# An antibody Fv against a Lar-like restriction alleviation protein

The starting design was an antibody Fv, with a heavy chain (HC) and a light chain (LC), modelled against a Lar-like restriction alleviation protein.

Target: MPKPKLRKAGRELVEKYGSLSAAPDEALAAVTKRCNGPCRKRKPLSEFHRYSGRSVDGFRAVCKQCRREAERERQRVKRKPAQEETE

Starting design: VH: QVQLQQPGAELVKPGASVKVSCKASGYTLDDYIMYWVKQRPGQGLEWIGRIIPLYDIINYNQKFKGKATLTVDKSSSTAYMQLSSLTSEDSAVYYCAIQRLNGPPVMAYWGQGTSVTVSS VL: DIVMTQSQKFMSTSVGDRVSVTCKASQNIGNRLAWYQQKPGQSPKALIYSASNRASGVPDRFTGSGSGTDFTLTISNVQSEDLAEYFCQQYDEPPQTFGAGTKLELK

Here is the predicted structure of the unmutated complex.
Amino acid sequence: MPKPKLRKAGRELVEKYGSLSAAPDEALAAVTKRCNGPCRKRKPLSEFHRYSGRSVDGFRAVCKQCRREAERERQRVKRKPAQEETE
Amino acid sequence: QVQLQQPGAELVKPGASVKVSCKASGYTLDDYIMYWVKQRPGQGLEWIGRIIPLYDIINYNQKFKGKATLTVDKSSSTAYMQLSSLTSEDSAVYYCAIQRLNGPPVMAYWGQGTSVTVSS
Amino acid sequence: DIVMTQSQKFMSTSVGDRVSVTCKASQNIGNRLAWYQQKPGQSPKALIYSASNRASGVPDRFTGSGSGTDFTLTISNVQSEDLAEYFCQQYDEPPQTFGAGTKLELK
Repeated sequence: MPKPKLRKAGRELVEKYGSLSAAPDEALAAVTKRCNGPCRKRKPLSEFHRYSGRSVDGFRAVCKQCRREAERERQRVKRKPAQEETE
Repeated sequence: QVQLQQPGAELVKPGASVKVSCKASGYTLDDYIMYWVKQRPGQGLEWIGRIIPLYDIINYNQKFKGKATLTVDKSSSTAYMQLSSLTSEDSAVYYCAIQRLNGPPVMAYWGQGTSVTVSS
Repeated sequence: DIVMTQSQKFMSTSVGDRVSVTCKASQNIGNRLAWYQQKPGQSPKALIYSASNRASGVPDRFTGSGSGTDFTLTISNVQSEDLAEYFCQQYDEPPQTFGAGTKLELK
């Protein structure tokens, strides 16, 4: 994965807080990245869940909206073949 | 296990410079923020600055601008702090410490400290 | 610079007691506060981050509370190994200043 490029807003947050993930939620609206999910849209970091595992910026790669849609689809499929659900 | 290795002691003359190393074993510096902290006897902890290698960002406490210079060598996983124009006020223990860049916002690992003594 | 004030330089306690160390910031820092423990001859050790979250490996008898300007580290059931100096530190903005410390001593 290429290293993230910091634009002015992101650099200001890193200079204040040390990382993007350490910034308060209201400050994250000024920093954007492209969603790796189906929407492929550039969204503010506030539209991504924080992620405590290894990541470049401390946020999930797929936006909250795309993750919600994927969870809806998984639940729809699970209900449809309910007796074939595996543990 | 994460370890930060610092020299134990440096004895230097007034007006000289010293470069304190902080070697990080077993990992890439791009995943961490490196901090430097000064502690004099009977005085608390002073934040000198930090370096964020992934972004090439350095933040100094204004008090230490011109006194301290922070650098890293990623190939050797070593951070450096150079102190210039040394005076007796610079005699202290100097710690390096690290925080995972995208982890808990706390200096999770500390070196054992380098005692810098500036003798006239 | 944000000034972090620990008004108690020393606190006396006994093993088994509950003790609270206080820290006040000169301006609102939200929850961007950490606590560190330092024993004589040792480097500081992280205890608490984000005002109330325990760092890895820290016993649950250490709890952090507060937000804004007033913060507290509470040690319940004090053990002999908890006799140390405790520092608060803000990380809302550089320089990430420390309090002057509170030494916890045996009565």

All structures and binding outcomes here were predicted in silico, not measured. Numbering is sequential along each chain, and residues without HC or LC belong to the target.

The Fv straddled a helix and a loop. HC Y55 and HC I57 lay against the helix around V14, HC R50 hydrogen-bonded to the backbone of E15 and K16, and HC I33 and HC I52 covered G18. The LC met K16 and Y17. CDR-H3 reached the loop from S52 to G58, where HC D31 formed a salt bridge with R54.

## The helix and its end

Trial 1 changed HC D to A at position 30, HC R to N at 50, and LC P to W at 94. Predicted affinity fell sharply, and no reliable pose emerged. Arginine suits the exposed carbonyls at a helix end, which the shorter asparagine may not have reached. Tryptophan also added bulk where LC P94 had rested on K16.

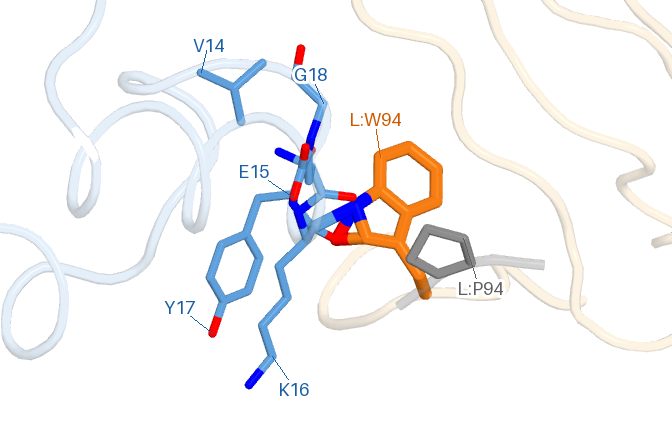
LC P to W at 94 near K16 and Y17, with the old side chain gray, the new one orange and target residues blue. Here and below, any dashes link polar atoms that lie close in one sampled model; the text follows the consensus of the predictions, so the two can differ.

Trial 2 made three HC mutations: Y to I at position 55, I to P at 57, and N to S at 59. The variant was far inferior by the score and had no dependable placement. HC Y55 had covered P4, L6 and V14, and HC I57 had lain along R11, V14 and E15, so this largely nonpolar contact may have been disrupted.

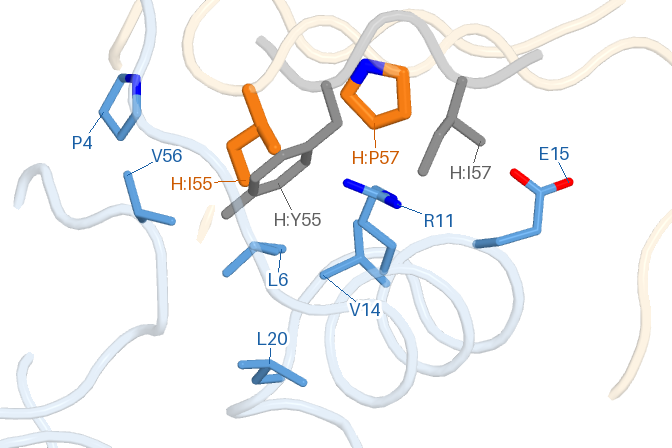
HC Y to I at 55 and I to P at 57, with L6, R11, V14 and E15.

Trial 3 combined HC I to Y at position 33, HC R to S at 50, and LC D to W at 92. Together they were predicted to diminish binding greatly, leaving the pose uncertain. Tyrosine may have crowded G18, and serine was probably too short to keep the arginine's backbone bonds.

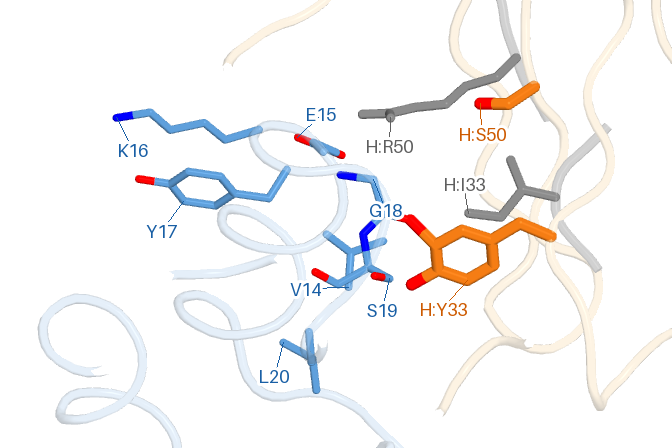
HC I to Y at 33 and R to S at 50, beside E15, K16 and G18.

## CDR-H3 and the neighbouring LC contacts

In trial 4, HC I became L at position 52, HC N became I at 102, and LC R became M at 32. Predicted affinity dropped steeply, without a convincing complex. Isoleucine could not supply the asparagine's side-chain bond to the S55 backbone, though altered packing at G18 or Y17 could also have mattered.

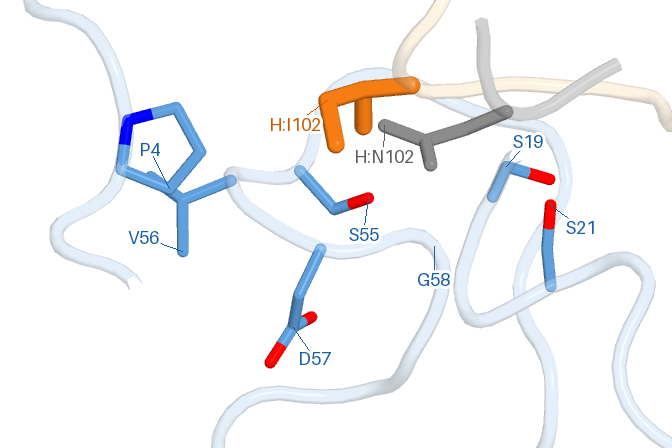
HC N to I at 102, near S55 and G58.

Trial 5 introduced HC R to T at position 100, HC N to F at 102, and LC Y to V at 91. This was predicted to boost binding, and it became the running best. HC F102 traded the asparagine's hydrogen bond for broad packing across S19, S52 and S55 through G58, where small residues plausibly left room for a flat ring. HC T100 gave up a bond to the S52 backbone but removed a positive charge near R54. LC V91 had no persistent contact, and HC L101 loosened from S19. Either the ring or the charge relief could have accounted for the gain.

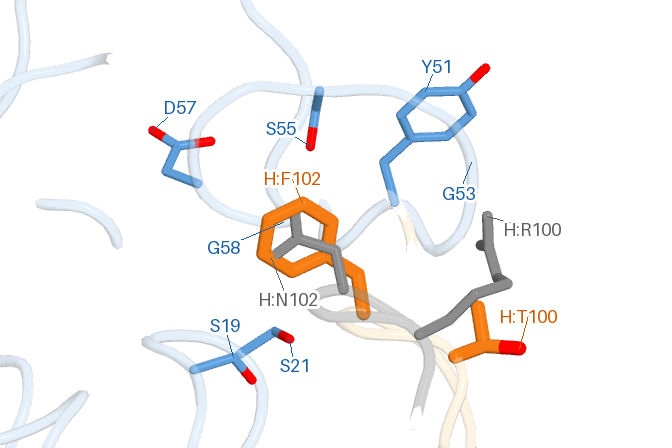
HC N to F at 102 and R to T at 100, with S19, S55, D57 and G58.

Trial 6 added HC T to S at position 28, HC I to T at 52, and LC P to L at 94. The result was much inferior to the running best by the score. HC T52 only grazed G18, and both LC L94 and its neighbour LC E93 lost the packing on K16. Renewed contact between HC L101 and S19 apparently did not compensate.

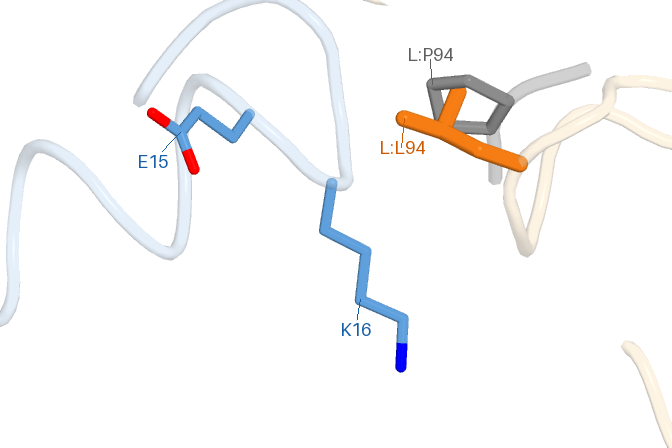
LC P to L at 94, beside E15 and K16.

Trial 7 took HC F to T at position 102, LC R to W at 32, and LC D to W at 92. Predicted affinity plunged, and the Fv found no clear pose. Threonine offered little of the ring's surface, while two tryptophans may have crowded K16 and Y17.

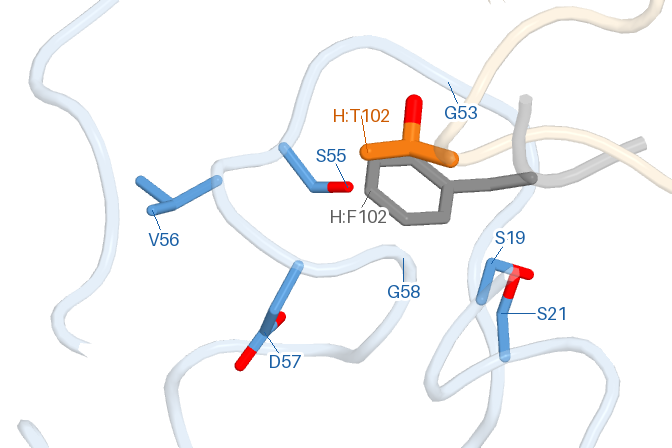
HC F to T at 102, with S19 and S55 through G58.

## Across the HC loops and CDR-L3

Trial 8 changed HC T to V at position 28, HC L to V at 54, and LC D to P at 92. These mutations were predicted to diminish binding substantially. HC V54 met K3 instead of P4. Elsewhere HC Y55 gained a bond to R11 but lost one to the V56 backbone, while the HC D31 salt bridge and the HC R50 bond to K16 disappeared, suggesting that the whole interface had shifted.

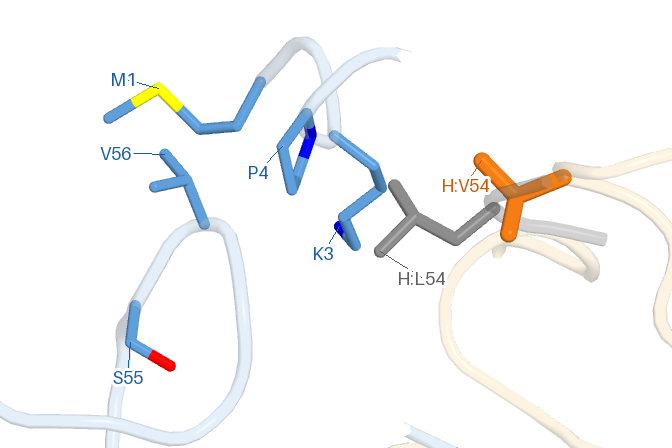
HC L to V at 54, near K3 and P4.

Trial 9 altered the HC alone: R to L at position 50, T to R at 100, and F to L at 102. By the score it was far inferior, with no trustworthy pose. It removed both the hydrogen-bond donor at the helix end and the ring, and it probably restored repulsion with R54.

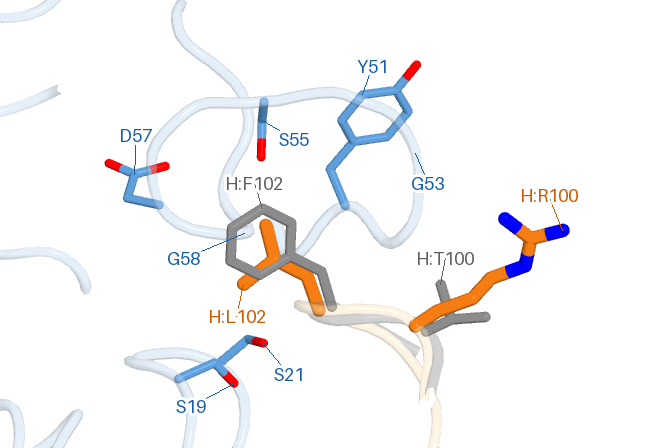
HC F to L at 102 and T to R at 100, laid onto the earlier design's pose near S19, G53 and S55.

Trial 10 brought HC I to S at position 33, HC Y to R at 55, and LC P to W at 94. Predicted affinity fell heavily, and the placement was unresolved. Serine likely covered G18 less well, and a charged arginine seemed ill suited to P4, L6 and V14.

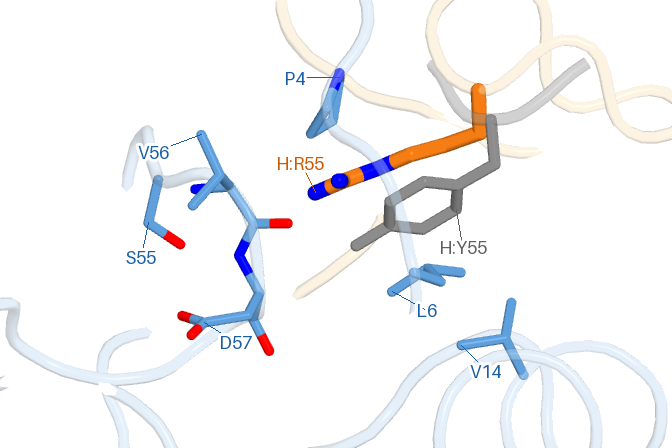
HC Y to R at 55, laid onto the earlier design's pose beside P4, L6 and V14.

Trial 11 comprised HC T to S at position 28, HC L to S at 54, and LC P to Y at 94. A large loss of binding was predicted, again without a settled pose. Serine may have forfeited the leucine's packing on P4. Every larger replacement for LC P94 had accompanied a loss, hinting that a compact, rigid residue suited K16.

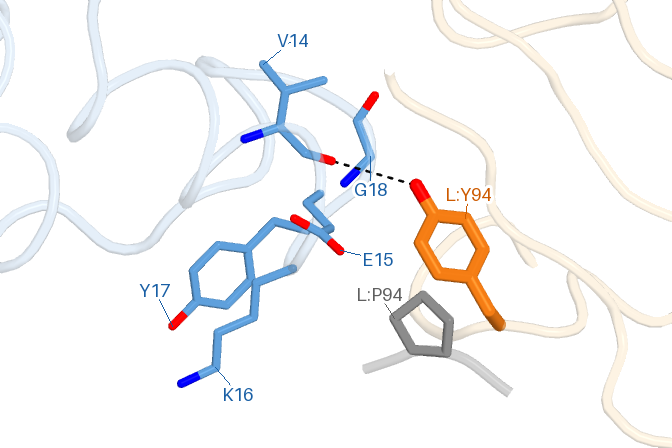
LC P to Y at 94, near K16 and Y17.

Trial 12 changed HC D to S at position 31, HC R to L at 50, and LC D to F at 92. It proved greatly inferior by the score and could not be placed reliably. The charges that had engaged R54 and the helix end were both gone, a plausible cause.

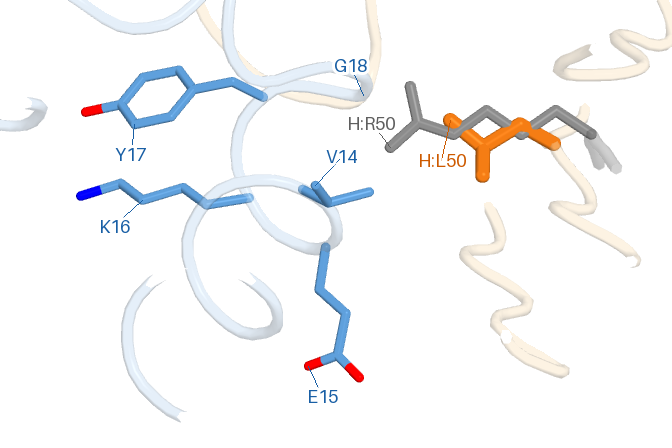
HC R to L at 50, beside E15 and K16.

In trial 13, HC D became N at position 30, HC D became P at 31, and LC E became L at 93. Predicted affinity fell a long way. LC L93 still packed on K16 and HC L101 regained S19, but HC P31 merely brushed S55 and could not pair with R54. Removing three acids probably worked against a surface bearing K3, K16 and R54.

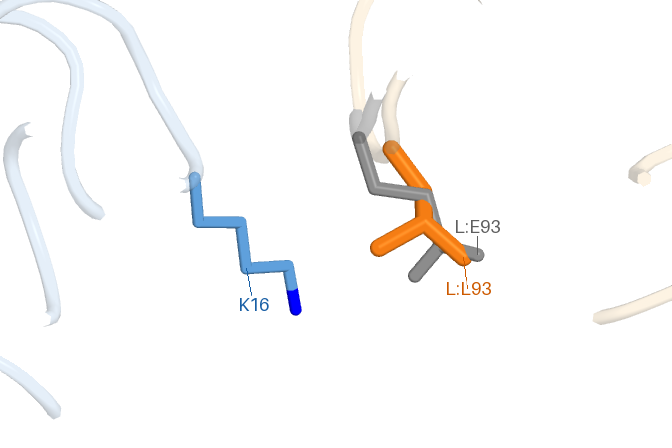
LC E to L at 93, next to K16.

## The loop around R54

Trial 14 made three HC mutations: I to V at position 33, L to M at 101, and F to W at 102. Predicted affinity rose, making this the running best. HC V33 still covered G18, and HC M101 packed on S19 and V56. HC W102 lay along G53, R54 and S55 and hydrogen-bonded to the S52 backbone, which phenylalanine's ring cannot do, while its own backbone bonded to S21. HC Y27 gained R54, HC L54 gained V56 and HC N59 bonded to E15, although HC Y55 let go of P4 and V56. No mutation's share was isolated.

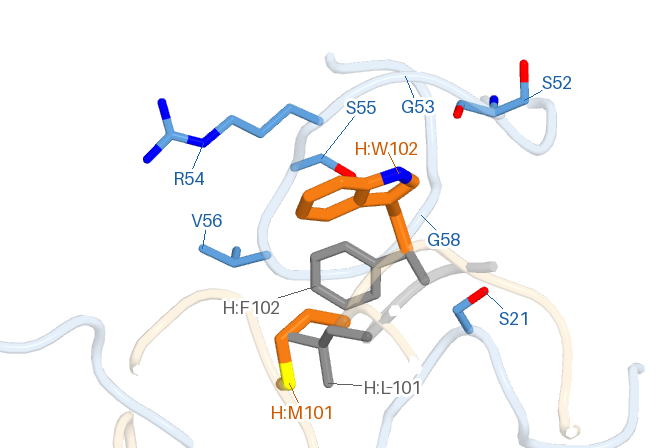
HC F to W at 102 and L to M at 101, with S21 and S52 through V56.

Trial 15 also changed only the HC: D to T at position 31, Y to L at 55, and W to M at 102. It was predicted to diminish binding severely. HC L55 still packed on L6 and V14, but HC M102 packed only on S52 and HC T31 lost the salt bridge. The HC Y27 and HC N59 contacts went too. New bonds to S19 and S21 apparently could not offset these losses.

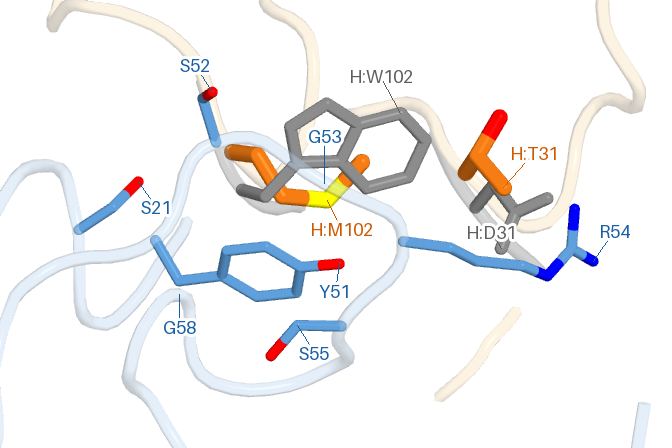
HC W to M at 102 and D to T at 31, with S52, R54 and S55.

## What the target wanted

The best design came from trial 14, carrying HC V33, T100, M101 and W102, and LC V91. It was far superior to the start by the score, though its predicted interface was only moderately confident.

Final design: VH: QVQLQQPGAELVKPGASVKVSCKASGYTLDDYVMYWVKQRPGQGLEWIGRIIPLYDIINYNQKFKGKATLTVDKSSSTAYMQLSSLTSEDSAVYYCAIQTMWGPPVMAYWGQGTSVTVSS VL: DIVMTQSQKFMSTSVGDRVSVTCKASQNIGNRLAWYQQKPGQSPKALIYSASNRASGVPDRFTGSGSGTDFTLTISNVQSEDLAEYFCQQVDEPPQTFGAGTKLELK

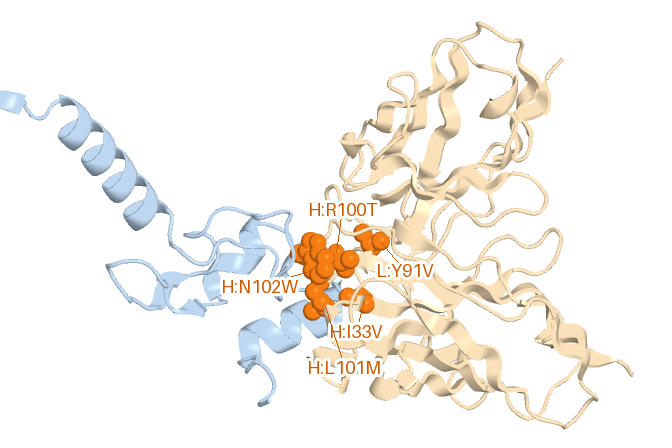
The final complex, with the target pale blue, the binder pale orange and side chains differing from the start as orange spheres.

Because mutations always came in threes, preferences at single positions remained inferences. The predictions favored an aromatic ring at HC 102 against the S52 loop, with methionine at HC 101. Near R54 they favored an acid at HC 31 and a neutral residue at HC 100. On the helix they favored arginine at HC 50 for the backbone carbonyls, tyrosine at HC 55 and isoleucine at HC 57 over V14, and branched nonpolar residues at HC 33 and 52 over G18. Beside K16 they favored keeping LC E93 and P94.

They disfavored removing those charged anchors, placing a nonaromatic residue at HC 102, shrinking HC L54, and adding bulk at LC 92 or 94.